Side-chain swaps in a minibinder against cyclopropane-fatty-acyl-phospholipid synthase

The target is cyclopropane-fatty-acyl-phospholipid synthase from Mycobacterium.

Target sequence: MRIQGWEQFDEPVDRIVSLGAFEHFADGAGDAGYERYATFFKKYYDLLPDDGRMLLHTIVVPNAEEGKAMGLKVNMTLLRFISFILKEIYPGGKLPQVDLVDKYATDAGFKIERHHFIGKNYVPTLTAWGDALEAHKEEAIALKGQETYDIYLKYLRGCSDLFRDGYTNVCQFTMVK

Starting binder sequence: SLFYHFPELVKDEDDEEIESYAFQLMFGEYIDSLFNGYEFTDEEVLEKIEEEIEAIKEWKKNQ

The two are predicted to dock like this:
């Protein structure tokens, strides 16, 4: 299930790509997960015109410096919830740090022109979706079953909390050749 | 995270802050491990936390 309510892009670009759809270039991926990043950025660098611009849009997580600066509290409950997301919601997906994205993009030849963080916009949306799912609980269970209902409610509530507290964010990267 | 941890960020902090920072490092490492197909057990996480706390304290003694 894809989160809805992401903001419209506010600048002209030649291509818009989401790292959340990492599997869309699976036939080019190597055995190591990070080799997929190198392959991905090389592919799009080569496809864009010489003055090309790409907007990359993805969920990100803080590195240790950022987490300490924000006063985040990491515990086993958080780690188990991340595992739940990556097993049940985004199988095979990645929650990258900004530094990781920057590294692989610049290694491929891109310059990072802008980081635009929009994660705070997701809190009201995720909360409203959780409220709506719960308000229609019996109908949802009848359509998709108890287990699917429990998984999606857990996801919507947990993710709203993650974005609210800064454990996740959404970054729009403007990358130029 | 691919990034090297920086014990200097906690060199003037008490033991509680050192433990908190070790968990911050583990957050990135746990996500990276999952991306690479390995999930640490609870025991492995706690062992790595203790190792990081010890490494930070040992580094701190040598400053």
């Amino acid at each position: 299930m894809r989160i809805q309510g992401w903001e419209q892009f506010d600048e002209p670009v030649d291509r818009i790509v989401s790292l959340g759809a990492f599997e869309h270039f699976a036939d080019g991926a190597g055995d190591a997960g990070y080799e997929r990043y190198a392959t991905f950025f090389k592919k799009y660098y080569d496809l864009l015109p010489d003055d090309g611009r790409m907007l990359l849009h993805t969920i990100v997580v803080p590195n240790a410096e950022e987490g300490k600066a924000m006063g985040l509290k990491v515990n086993m409950t958080l780690l188990r919830f991340i595992s739940f997301i990556l097993k049940e919601i985004y199988p095979g997906g990645k929650l990258p740090q900004v530094d990781l994205v920057d590294k692989y993009a610049t290694d491929a030849g891109f310059k990072i022109e802008r980081h635009h963080f929009i994660g705070k916009n997701y809190v009201p949306t995720l909360t409203a979706w959780g409220d709506a799912l719960e308000a229609h609980k019996e109908e949802a269970i009848a359509l998709k079953g108890q287990e699917t209902y429990d998984i999606y409610l857990k996801y919507l509530r947990g993710c709203s909390d993650l974005f609210r507290d800064g454990y996740t964010n959404v970054c729009q990267f403007t990358m130029v050749k | 995270s691919l990034f090297y941890h920086f014990p200097e960020l906690v060199k003037d902090e008490d033991d509680e802050e050192i433990e908190s920072y070790a968990f911050q490092l583990m957050f990135g490492e746990y996500i990276d491990s999952l991306f690479n197909g390995y999930e640490f057990t609870d025991e492995e996480v706690l062992e790595k936390i203790e190792e990081e706390i010890e490494a930070i304290k040992e580094w701190k003694k040598n400053q």

All structures and changes in binding described here are computed, and none has been checked by experiment.

1. Y30I replaces a tyrosine in the binder's first helix that rests against target L79 and S83. The candidate is expected to be a weaker binder and has no reliable modeled placement. Isoleucine's shorter reach may cover this patch less well in the starting design, which remains the current lead.

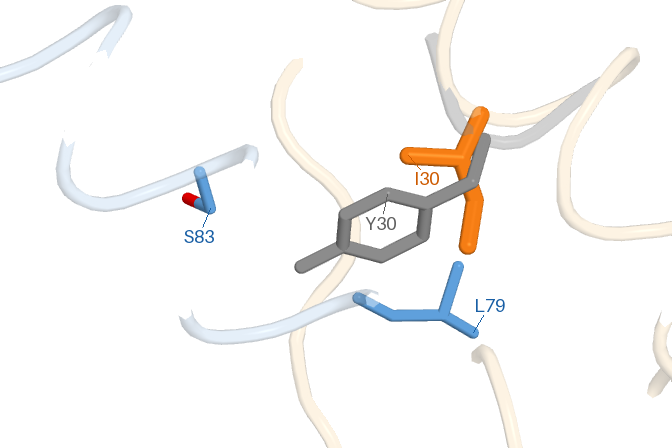
Y30I beside target L79 and S83, with the old side chain gray, the new one orange and target residues blue. Each close-up shows one of several predicted models, with close polar atoms joined by dashes; some don't hold up in repeat predictions, and the text doesn't count them.

2. S20N changes a first-helix serine that only grazes target L72. The swap is predicted to boost binding and is carried forward. Asparagine brushes target L72, K73 and V74, so its longer polar side chain may reach this loop more easily.

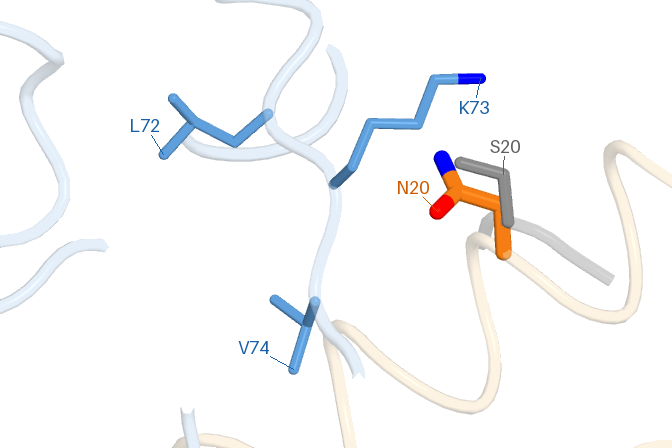
S20N near target L72, K73 and V74.

3. L2N+F6K alters the binder's opening loop, where L2 has no lasting target contact and F6 lightly touches target E65. The pair is predicted to strengthen binding, and both swaps join the current lead. Binder N2 still has no steady partner, while K6 forms a salt bridge with target E65. Charge pairing is a plausible contributor, though neither swap is tested alone.

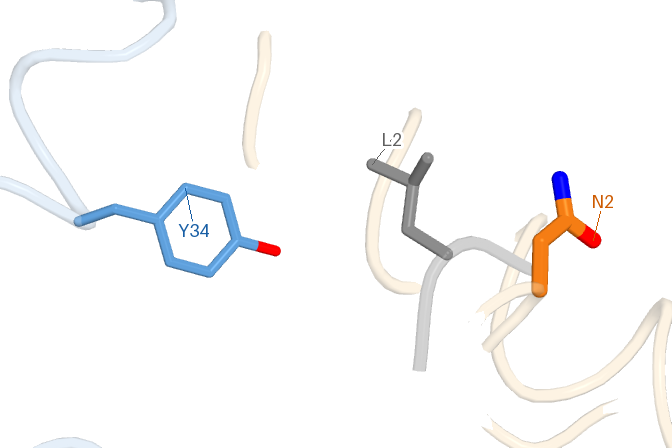
L2N, shown with target Y34.

4. F23Y adds a hydroxyl to a first-helix ring lying against target V74 and N75. Predicted binding is about the same, so the current lead stands. Tyrosine touches the same residues, suggesting that the shared ring does the work here.

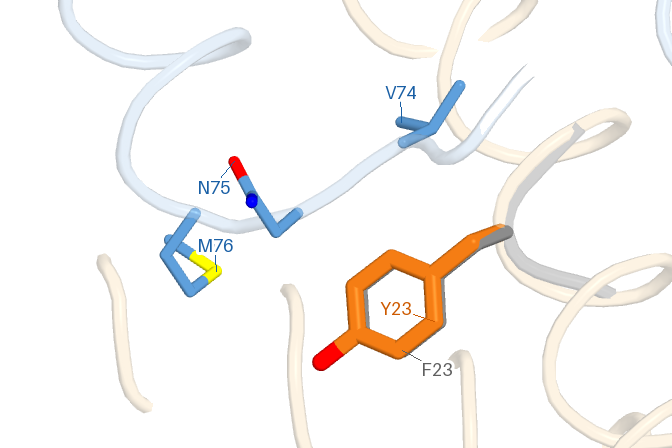
F23Y beside target V74, N75 and M76.

5. N20Y puts an aromatic ring in place of the binder asparagine that now sits against target K73. This is predicted to weaken binding sharply, and N20 stays. The modeled complex is too uncertain to read, but a site that accepts serine and asparagine may lack room for tyrosine.

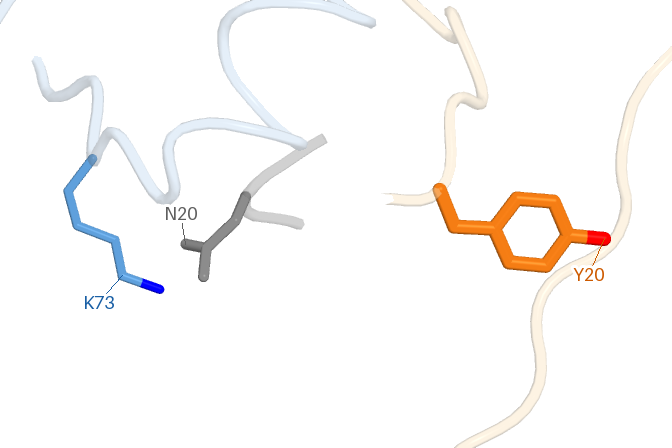
N20Y overlaid on the earlier design's pose, next to target K73.

6. Q24L replaces a first-helix glutamine that contacts target A64 and G67 and hydrogen-bonds to the backbone of L72. The candidate is expected to be a stronger binder and becomes the current lead. Leucine nestles against target A64, G67, K68 and V74. Binder N20 now hydrogen-bonds to the target backbone at L72 and V74, and binder E13 leans on target K68. Leucine probably suits this largely nonpolar patch, while N20 satisfies the backbone that glutamine leaves behind.

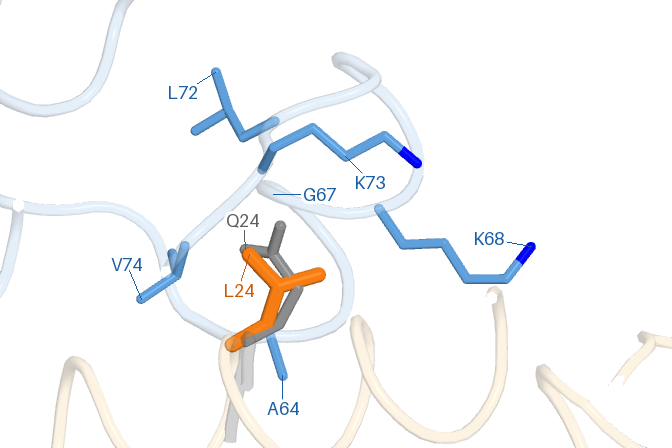
Q24L among target A64, G67, K68, L72, K73 and V74.

7. L34H changes a leucine late in the first helix that touches target S83 and L86. It is predicted to leave binding essentially unchanged, and the current lead keeps leucine. Histidine retains those contacts and reaches target K87, as does binder E39. However, binder F27 loses target Y167 and binder V45 loses target L79, so gains and losses may cancel.

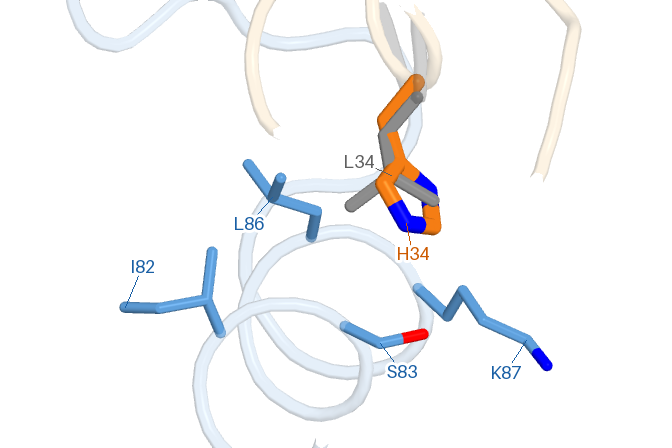
L34H with target I82, S83, L86 and K87.

8. Y30V puts a small branched side chain where the binder's tyrosine meets target L79 and S83. The candidate is expected to be a much weaker binder and is set aside. Valine makes no consistent contact, and the binder shifts, breaking its K6 salt bridge to target E65 and the packing of its V10 and E13 against target K68. Lost bulk at one position apparently can disturb distant contacts.

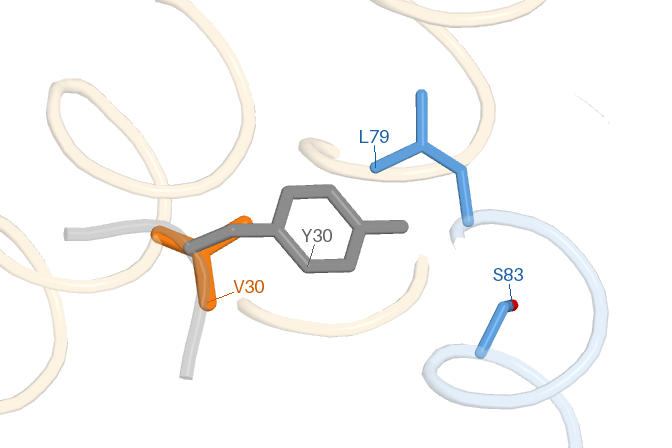
Y30V, shown with target L79 and S83.

9. F35D introduces a negative charge in place of a first-helix ring that contacts target G93 and K94. Predicted binding hardly moves, and F35 is retained. Aspartate still touches target K94, and binder L9 picks up target K68. Binder E13 and F27 lose their packing against target K68 and Y167, respectively, and binder D32 loses its hydrogen bond to target Y34. Attraction to the lysine might offset the missing ring, although no salt bridge appears.

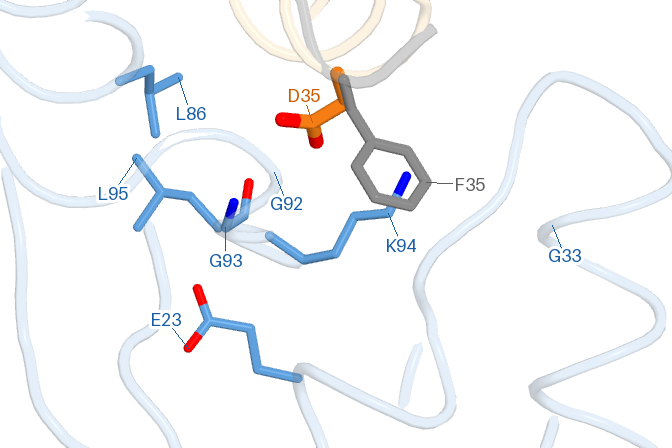
F35D with target residues including G33, G92, G93, K94 and L95.

10. Y30F removes only the hydroxyl from the binder tyrosine against target L79 and S83. The swap is predicted to diminish binding greatly and is dropped. The binder moves, leaving F30 without a steady partner. Its V10 and I31 part from target K68 and L95, and its E39 loses a hydrogen bond to target S83. The hydroxyl seems to matter in this setting, but the tyrosine's contacts do not show why.

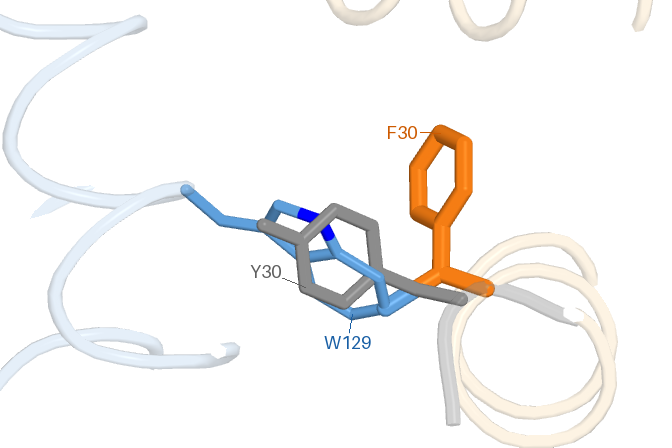
Y30F with target W129, the old binder overlaid on the new pose.

11. F3N trades an opening-loop phenylalanine, which rests on target D99, for a small amide. Binding is predicted to weaken severely, so F3 stays. No dependable bound arrangement emerges. The ring may help seat the loop in a way asparagine cannot.

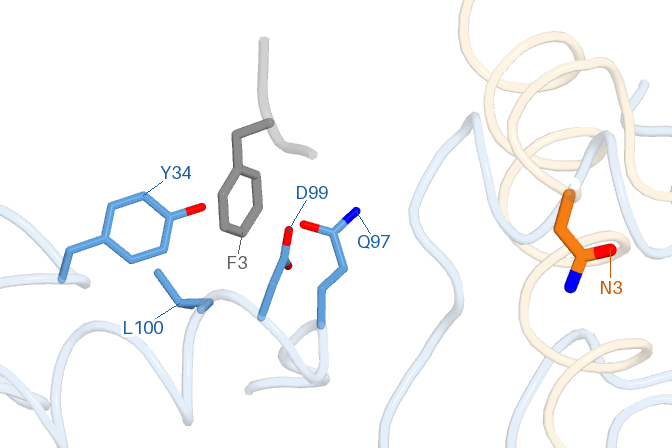
F3N overlaid on the earlier design's pose, with target Y34, Q97, D99 and L100.

12. Y30M offers target L79 and S83 a flexible nonpolar chain in place of the binder's tyrosine. This candidate is expected to be a far weaker binder, and the current lead holds. Its position on the target is unresolved, but hydrophobicity alone appears insufficient to replace tyrosine.

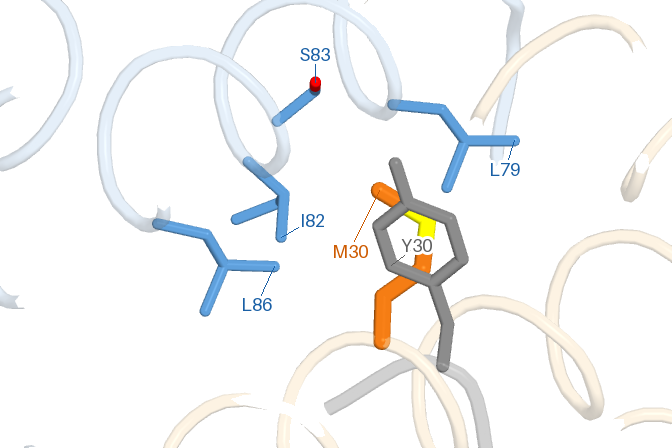
Y30M near target L79, I82, S83 and L86.

13. F23Y+Y30I+L34H combines three first-helix swaps. Beforehand, binder F23 touches target V74 and N75, Y30 touches L79 and S83, and L34 touches S83 and L86. The combination is predicted to boost binding and becomes the current lead. Binder H34 hydrogen-bonds to the target backbone at L86, Y90 and G92 and lies against L86 and P91. Binder Y23 adds target M76 and L79 to its contacts, while I30 holds only L79. Binder M26 and F27 also close onto L79, and D42 leans on target R80, although F27 gives up target P62, V74 and Y167. None of these swaps helps singly in earlier backgrounds, so they probably depend on one another. Perhaps the smaller I30 lets the helix settle where histidine can reach the target backbone.

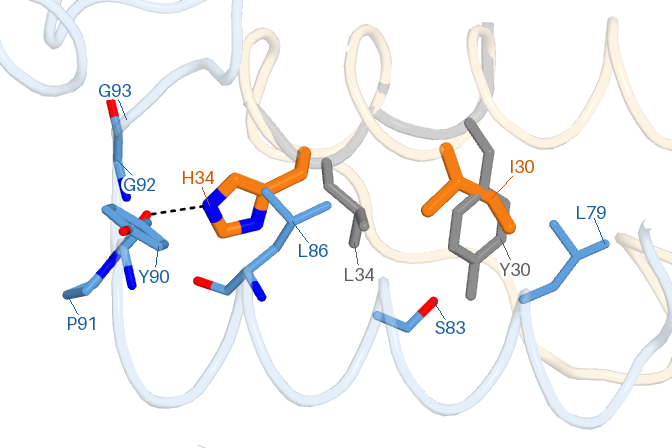
L34H and Y30I with target L79, S83, L86 and the Y90 to G93 loop.

14. Y23H+H34L+D42E alters both binder helices. Y23 covers target V74, N75, M76 and L79, H34 bonds to the target backbone at L86, Y90 and G92, and D42 touches target M76 and forms a salt bridge with R80. The set is predicted to weaken binding drastically and is discarded. There is no trustworthy pose to inspect. Leucine cannot make histidine's side-chain hydrogen bonds, a likely cost, but the other swaps may share the blame.

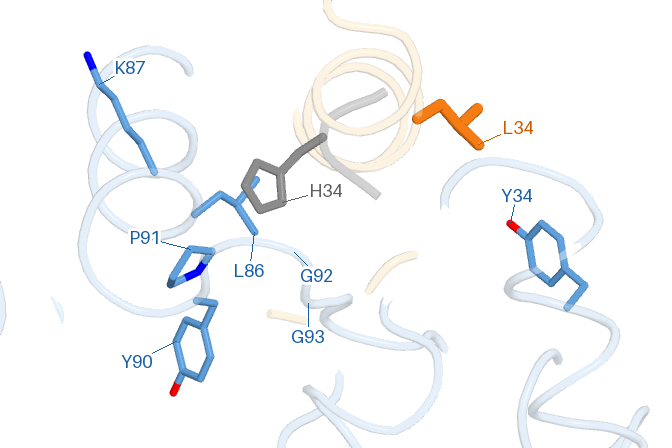
H34L overlaid on the earlier design's pose, with target residues including L86, Y90, P91 and G92.

15. I31Y+N36W+D42Y installs three large aromatics. In the first helix, I31 fits among target V61, I82, L86 and L95 and N36 touches target G30, while D42 in the second meets target M76 and R80. The candidate is expected to be a much weaker binder and is not kept. It cannot be placed with confidence. Crowding around position 31 and removal of the charge that pairs with target R80 are both possible causes.

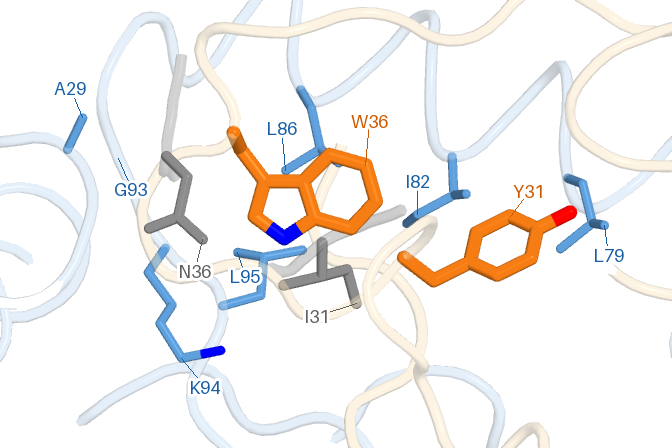
I31Y and N36W overlaid on the earlier design's pose, with target residues including A29, I82, L86 and L95.

16. L9A+M26W shrinks an opening-loop leucine that touches target E65 and enlarges a first-helix methionine that touches target L79. The pair is predicted to diminish binding, leaving the current lead in place. Binder A9 contacts target K68 and hydrogen-bonds to it through its own backbone, but W26 only skims L79, and the salt bridge from binder K6 to target E65 disappears. These losses seem to outweigh new contacts from binder Y21, F27 and D32 to target E65, Y167 and Y34, respectively. The two swaps' effects cannot be separated.

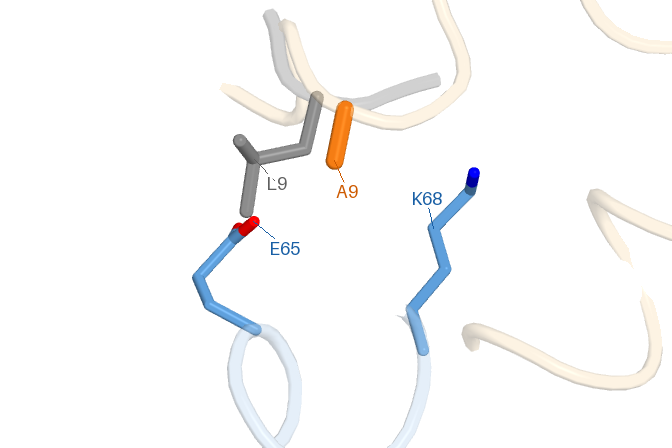
L9A beside target E65 and K68.

The best design overall is candidate 13, which carries L2N+F6K+S20N+F23Y+Q24L+Y30I+L34H and is expected to be a far stronger binder than the start. Its interface is modeled with confidence.

Final binder sequence: SNFYHKPELVKDEDDEEIENYAYLLMFGEIIDSHFNGYEFTDEEVLEKIEEEIEAIKEWKKNQ

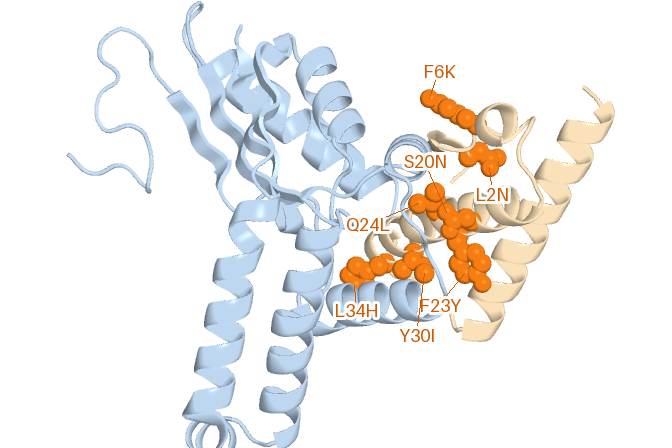
The whole final complex, with the target pale blue, the binder pale orange and side chains that differ from the start as orange spheres.

For this target, the predictions favor a helix with a closely fitted hydrophobic face. Binder L24 covers the patch around target A64 and V74, while Y23, M26, F27 and I30 gather around target L79. Binder I31 sits among target V61, I82, L86 and L95. Position 35 seems more forgiving, accepting either phenylalanine or aspartate in the background tested.

Flanking that face, they favor compact polar side chains that reach the target backbone, namely asparagine at 20 and histidine at 34. Around the rim, complementary charges pair binder K6, E13, E17, D32 and D42 with target E65, K68, K73, K94 and R80, respectively.

The predictions disfavor tyrosine at binder position 20, asparagine at 3 and, less certainly because those swaps come in groups, bulky aromatics at 26, 31, 36 and 42. They also disfavor every lone replacement of Y30 tried. Isoleucine there is favored only alongside Y23 and H34, so those positions are best chosen together.